Editing a minibinder against a ribonuclease P protein

The target is the ribonuclease P protein component from Bacteroidales.

Target sequence: MLENVGSNTFTKAERLCGKMAISNLMDKGRWGAASHLKYCYLPSGAEKTRILVSVPKRYFKRAVRRNLIKRRIREVYRKNKSLLGDGIYDIMFIYSSPCVMPYTNVEEDIVYILTKIAAR

Starting binder sequence: MSDEEKEKIAKQVAKAIAKIEEEIDELKGMSDRADRRKRLAKIKKGIKELAKLYLKVAEDDEELEELIDLIGDFYDVFIQNGGE

Structure prediction before any mutation:
Amino acid sequence: MLENVGSNTFTKAERLCGKMAISNLMDKGRWGAASHLKYCYLPSGAEKTRILVSVPKRYFKRAVRRNLIKRRIREVYRKNKSLLGDGIYDIMFIYSSPCVMPYTNVEEDIVYILTKIAAR
Amino acid sequence: MSDEEKEKIAKQVAKAIAKIEEEIDELKGMSDRADRRKRLAKIKKGIKELAKLYLKVAEDDEELEELIDLIGDFYDVFIQNGGE
């Protein structure tokens, strides 16, 4: 999966950013939880689904550790984002475990969350 | 936004956080399901107001991440108490 990384890459257009987008999500978004992730989402008029991954500083003091967790969640999301079907959303994922989860637990949570969002 | 206005909003943020913490503590003493549901709704509304205040003074990605961490911590109350 190296030559056409764009099909599985996490593009700039897929990054949730900007105060207005975050404000709308906090005000109007729907919250839920999986086993080790919390999430908040809202249908979006953007060109592509955008995600934000947050890892709480109270559990992971070092930025390097938090960035590793964020990268893993983004990777799992990229591999499973087709579960959203044709829907376009803004999604915030909040890591809610004090431990670094195995890849399979992250995958189970992401699949669960994306399936729940798409069923709406 | 002036420095004076920013400081006023920062004080409002601190008060909003303290109020949410108080509401969460009061929830711990409640056993009635209807009362708990009402309190959880009040806490959720308080979190939304906190986010609005914080976003007025947040200027960079680090401050936005701090807001998200704070909200995530407060949302634990819903998981621990049978909420979303």
């Amino acid at each position: 999966m190296l030559e056409n990384v764009g099909s599985n890459t996490f593009t700039k257009a897929e990054r949730l950013c900007g105060k207005m987008a975050i404000s709308n999500l906090m005000d109007k978004g729907r919250w839920g939880a999986a086993s080790h992730l919390k999430y908040c989402y809202l249908p979006s008029g953007a060109e592509k689904t955008r995600i934000l991954v947050s890892v709480p500083k109270r559990y992971f003091k070092r930025a390097v550790r938090r960035n590793l967790i964020k990268r893993r969640i983004r990777e799992v999301y990229r591999k499973n984002k087709s579960l959203l079907g044709d829907g376009i959303y803004d999604i915030m994922f909040i890591y809610s475990s004090p431990c670094v989860m195995p890849y399979t637990n992250v995958e189970e949570d992401i699949v669960y969350i994306l399936t729940k969002i798409a069923a709406r | 936004m002036s420095d004076e206005e920013k400081e006023k909003i920062a004080k409002q943020v601190a008060k909003a956080i303290a109020k949410i913490e108080e509401e969460i503590d009061e929830l711990k003493g409640m056993s009635d399901r209807a009362d708990r549901r009402k309190r959880l709704a009040k806490i959720k509304k308080g979190i939304k107001e906190l986010a609005k205040l914080y976003l007025k003074v947040a200027e960079d990605d680090e401050e936005l991440e701090e807001l998200i961490d704070l909200i995530g911590d407060f949302y634990d109350v819903f998981i621990q108490n049978g909420g979303e």

All structures and binding outcomes described here are computed predictions, not measurements.

What does the binder edit D69G do? D69, in helix 3, hydrogen-bonds to target S54 and the backbone of target K57. The modelled interface fares about the same, so the starting design remains the running best. Glycine has no side chain to make those bonds, which suggests they are dispensable, but the mutant's placement is uncertain.

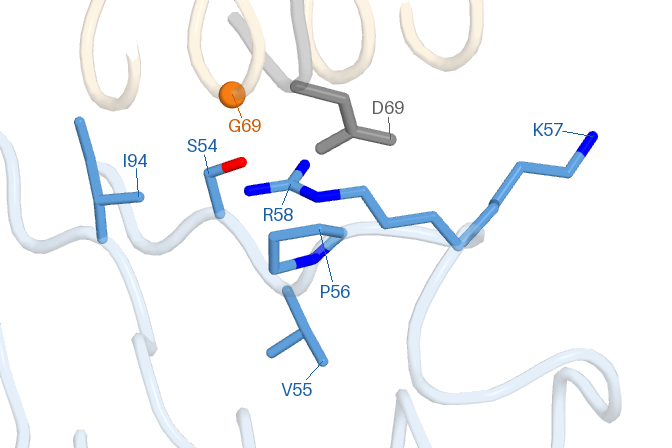
D69G near target S54, K57 and R58, with the old side chain in gray, the new residue in orange and target residues in blue. Only one of the repeated predictions is pictured each time, with dashes for its possible hydrogen bonds; the discussion ignores those that don't recur across predictions.

How does D73N fare? D73, in helix 3, rests against target R58 and forms a salt bridge with it. The predicted effect is positive, and the edit is kept. N73 hydrogen-bonds to R58, binder D76 loses its bridge to that arginine, and binder E62 gains one to target K57. A neutral polar partner seems to be enough for R58 here.

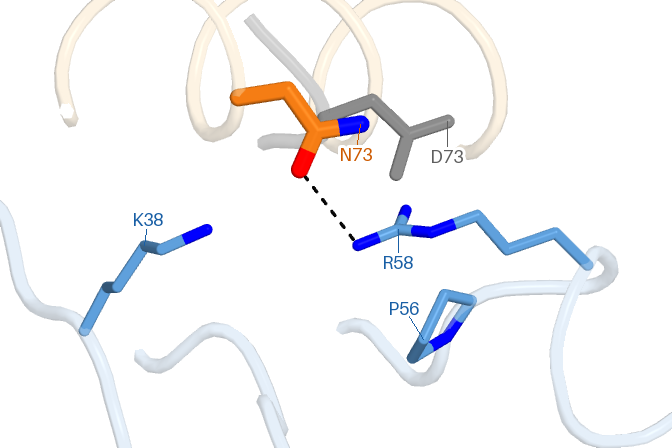
D73N beside target K38, P56 and R58.

What happens with A51W? A51, in helix 2, sits against target M26. The modelled interface deteriorates, and alanine stays. No reliable binding geometry emerges, but tryptophan may be too large for a space that suits a methyl group.

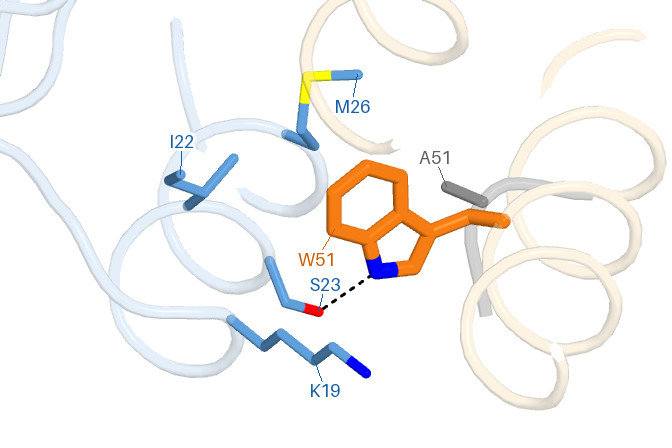
A51W with target I22, S23 and M26.

What about A58E? This loop residue hydrogen-bonds through its backbone to target K19. The predicted effect is negative, so the edit is dropped. Glutamate might seem a natural partner for lysine, but the mutant cannot be placed reliably, leaving the loss unexplained.

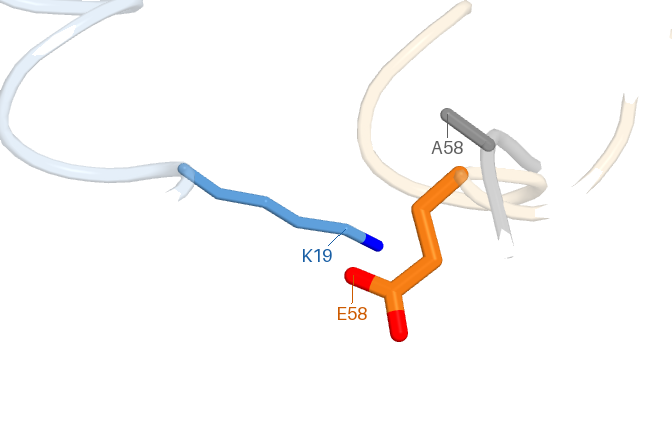
A58E near target K19, with the mutant laid onto the earlier design's pose.

How do E62M and L64A act together? In helix 3, E62 forms a salt bridge with target K57, and L64 touches target I22. The modelled interface deteriorates, and neither edit is kept. The new contacts are uncertain. Losing the charge pair, shrinking a hydrophobic side chain, or both could be responsible.

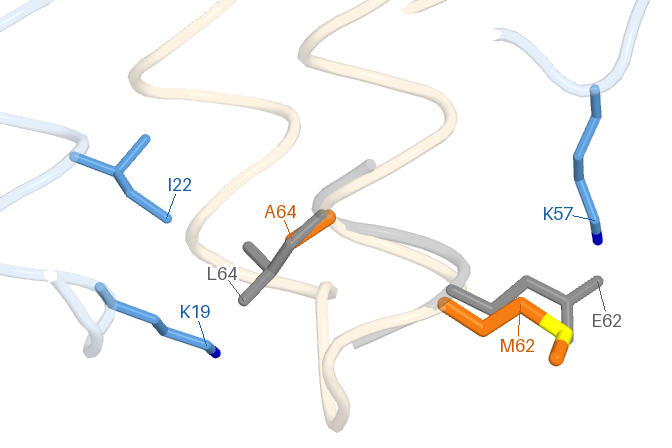
E62M and L64A near target K19, I22 and K57, overlaid on the earlier design's pose.

What comes of combining A58S, E66I and I79T? The backbone of A58 bonds to target K19, while in helix 3, E66 pairs with target K57 and I79 touches target A33. The predicted effect is strongly negative, and the running best stands. The mutant has no dependable placement. It gives up both a charge and some hydrophobic surface, but no single edit can be blamed.

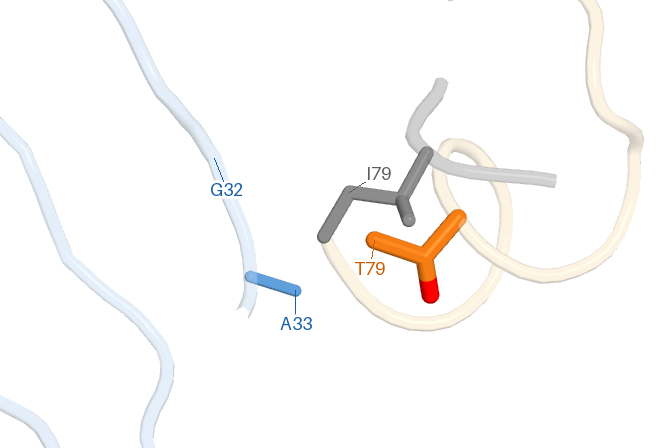
I79T beside target G32 and A33.

What does E66N do alone? E66 forms a salt bridge with target K57. The predicted effect is roughly neutral, and E66 stays. N66 hydrogen-bonds to the same lysine, while binder D76 regains its bridge to target R58 and binder E62 loses some contact with K57. The charge at position 66 appears unnecessary when a polar contact remains.

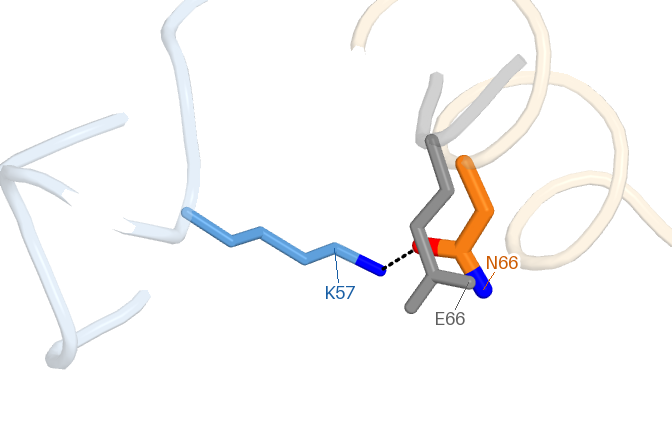
E66N next to target K57.

How does a mutant with E66V, I68E and Y75R compare? Along helix 3, E66 pairs with target K57, I68 nestles among target M26, L52, S54, M92 and I94, and Y75 lies against target W31. The modelled interface deteriorates sharply, and all three edits are discarded. Burying a charge in the largely hydrophobic surroundings of position 68 is a plausible cause, though the pose is uncertain and the other edits may contribute.

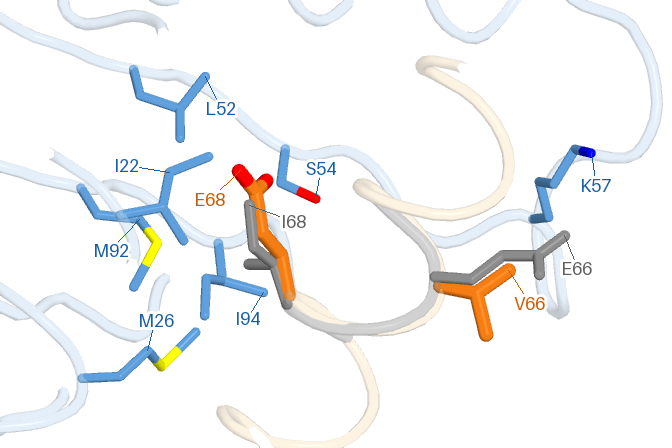
I68E and E66V with target M26, L52, K57, M92 and I94, overlaid on the earlier design's pose.

What follows from E65D? E65, in helix 3, makes a salt bridge with target K70. The modelled interface improves, giving a new running best. D65 keeps that bridge and also touches and hydrogen-bonds to target S54, so the shorter acid probably fits better beside this strand. Elsewhere, binder K52 gains a bridge to target D27, and binder A51 loses contact with target M26.

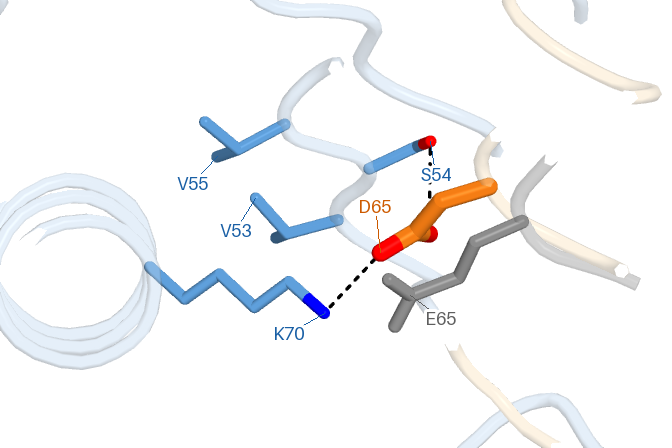
E65D with target S54 and K70.

What is the effect of K52E? K52, in helix 2, holds that new salt bridge to target D27. The predicted effect is negative, and lysine is retained. E52 only grazes target S23, while binder K48 switches from bonding to the backbone of D27 to pairing with its charge. Placing an acid near another acid likely trades attraction for repulsion.

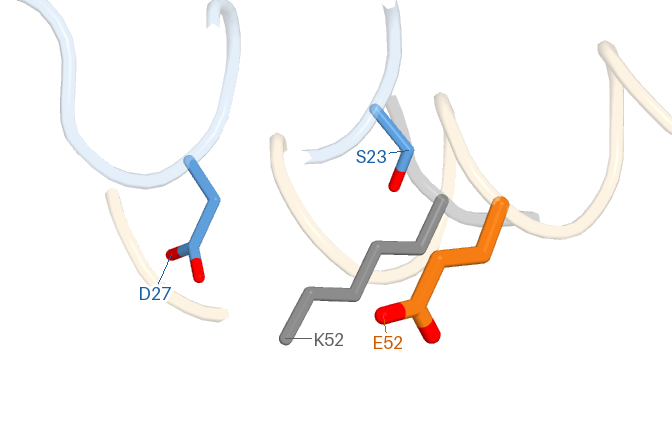
K52E near target S23 and D27.

How do A58V, G72D and I79L fare as a set? The backbones of A58 and of G72, in helix 3, bond to target K19 and K38 respectively, and I79 now touches target G32. The modelled interface deteriorates greatly, so the running best is unchanged. V58 keeps the backbone bond, and L79 only brushes target A33. D72 bridges to target K38 and R58, bonds to S96 and lies against P56 and I94. Meanwhile binder E62, D65 and I68 lose contacts with target K57, K70 and M26 respectively. Accommodating the aspartate may disturb the rest of the helix, though its effect is not isolated.

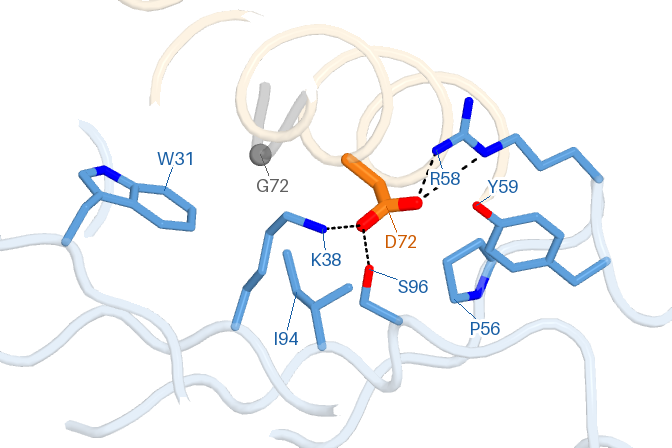
G72D among target K38, P56, R58, I94 and S96.

What do E62D and Y75A do together? E62 now forms salt bridges with target K57 and R66, and Y75 leans on target W31. The predicted effect is positive, and both edits carry forward. D62 keeps the R66 bridge and touches K57, while A75 still reaches W31, suggesting that no ring is needed there. In helix 2, K44 gains a bond to the backbone of target G29, and K48 replaces K52 in bridging to target D27. Neither edit can be credited alone.

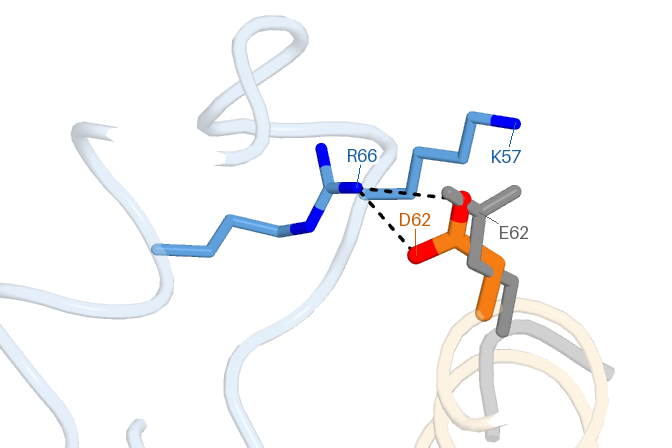
E62D with target K57 and R66.

What happens with K44H? K44, in helix 2, hydrogen-bonds to the backbone of target G29. The modelled interface deteriorates, and the mutant is set aside. The binder shifts, with H44 bonding to the backbone of target M26 and the backbone of binder A58 to target K19. Binder D62 loses its bridge to target R66 and binder D65 its bond to target S54, which may outweigh the gains.

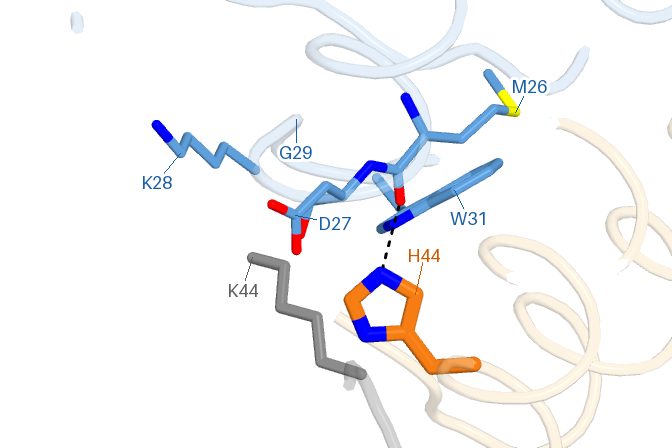
K44H near target M26, D27, K28 and G29.

And if K44H is paired with A58V? In the running best, K44 bonds to the backbone of target G29, while A58 has no consistent target contact. The modelled interface improves, and both edits are adopted. The binder shifts again, with H44 bonding to the backbone of target M26 and the backbone of V58 to target K19. The same D62 and D65 contacts are lost, but binder D65 and E66 gain salt bridges to target R15 and R66 respectively. Valine is the only difference from the previous mutant, so it helps alongside H44, perhaps by settling the loop.

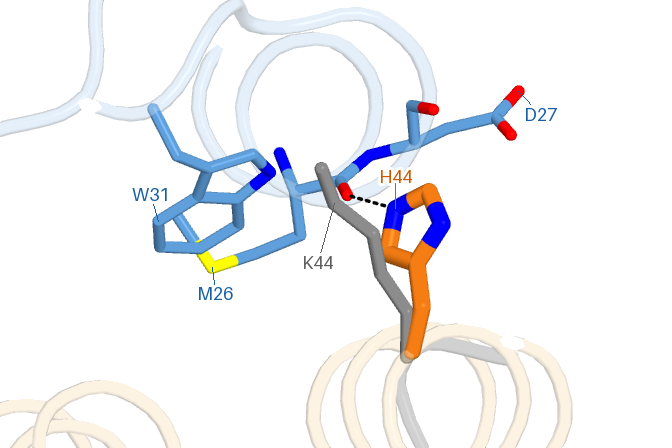
K44H with target M26, D27 and W31, the old binder laid onto the new pose.

What results from K48G, G72S and E84F? K48 pairs with target D27, the backbone of G72 now bonds to target S54, and E84, at the binder's tail, only skims target G29, R30 and W31. The predicted effect is positive, and all three join the running best. In another shifted pose, G48 makes little contact, S72 touches target I94 and bonds through its backbone to target K38, and F84 forms a backbone-to-backbone hydrogen bond with target W31. Binder D62 recovers its bridge to target R66, and H44 reaches target K28 and G29. A closer fit along the target's strands may explain the gain, but the edits' shares are unknown.

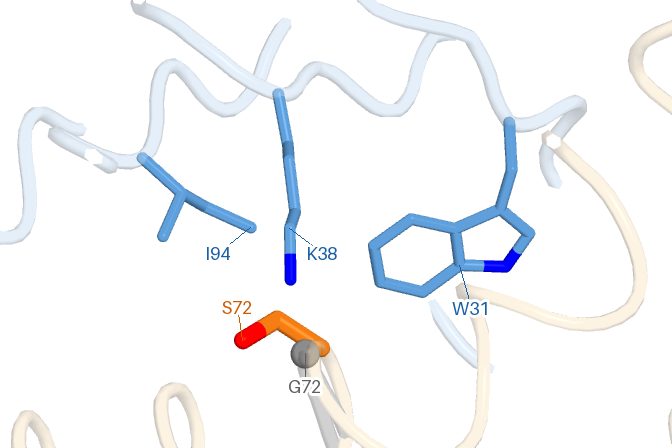
G72S with target W31, K38 and I94, the old binder laid onto the new pose.

How do G48K, K56Q and G83F fare? All three original residues make only glancing contact: G48 with target M26 and D27, K56 in helix 2 with target K19, and G83 in the tail with target R30 and W31. The modelled interface deteriorates, and none is kept. K48 restores the bridge to D27, Q56 remains marginal, and F83 finds no lasting partner. Binder H44 loses target K28 and G29, and binder F78 loses target W31, losses that may cost more than the bridge returns.

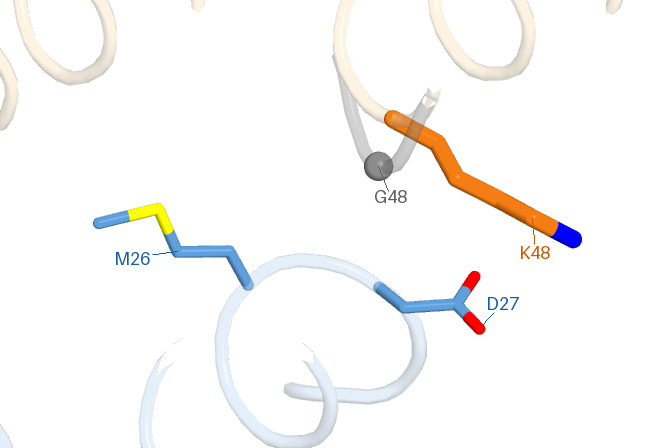
G48K beside target M26 and D27.

The best design overall carries K44H, K48G, A58V, E62D, E65D, G72S, D73N, Y75A and E84F. Its interface is modelled with confidence and is predicted to be far better than the starting one.

Final binder sequence: MSDEEKEKIAKQVAKAIAKIEEEIDELKGMSDRADRRKRLAKIHKGIGELAKLYLKVVEDDDELDELIDLISNFADVFIQNGGF

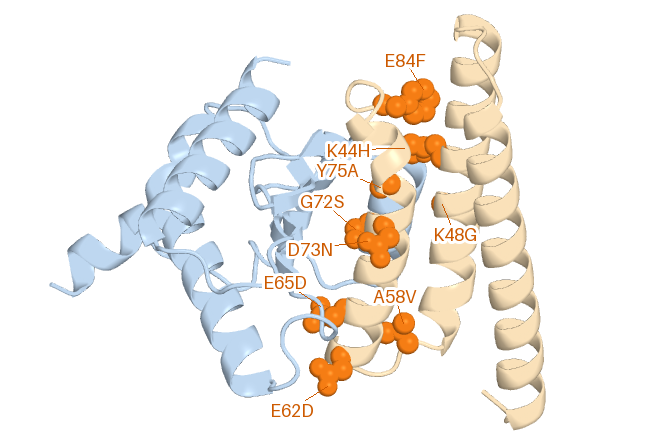
The whole final complex, with the target in pale blue, the binder in pale orange and side chains that differ from the start as orange spheres.

What, then, does this target want from a binder? The predictions favor a hydrophobic center, with binder L64, I68 and I71 covering target I22, M26, W31, L52, M92 and I94. Binder L55 and a small A51 flank it, while A75, F78 and I79 cover the strand from target W31 to A33.

Around that center they favor polar partners for the target's basic residues: short acids at binder positions 62 and 65 for target R66 and K70, acids at 69 and 76 for R58 and K38, and a neutral amide at 73 for R58. Histidine at 44 is favored together with valine at 58, a small residue suits 72, and the backbone of 84 pairs with target W31.

The predictions disfavor tryptophan at 51 and glutamate at 52 or 58. Less certainly, since these came with other edits, they disfavor a charge at 68, aspartate at 72, and a loss of hydrophobic bulk at 64 or 79. A new salt bridge is no guarantee of a predicted gain when contacts elsewhere are lost.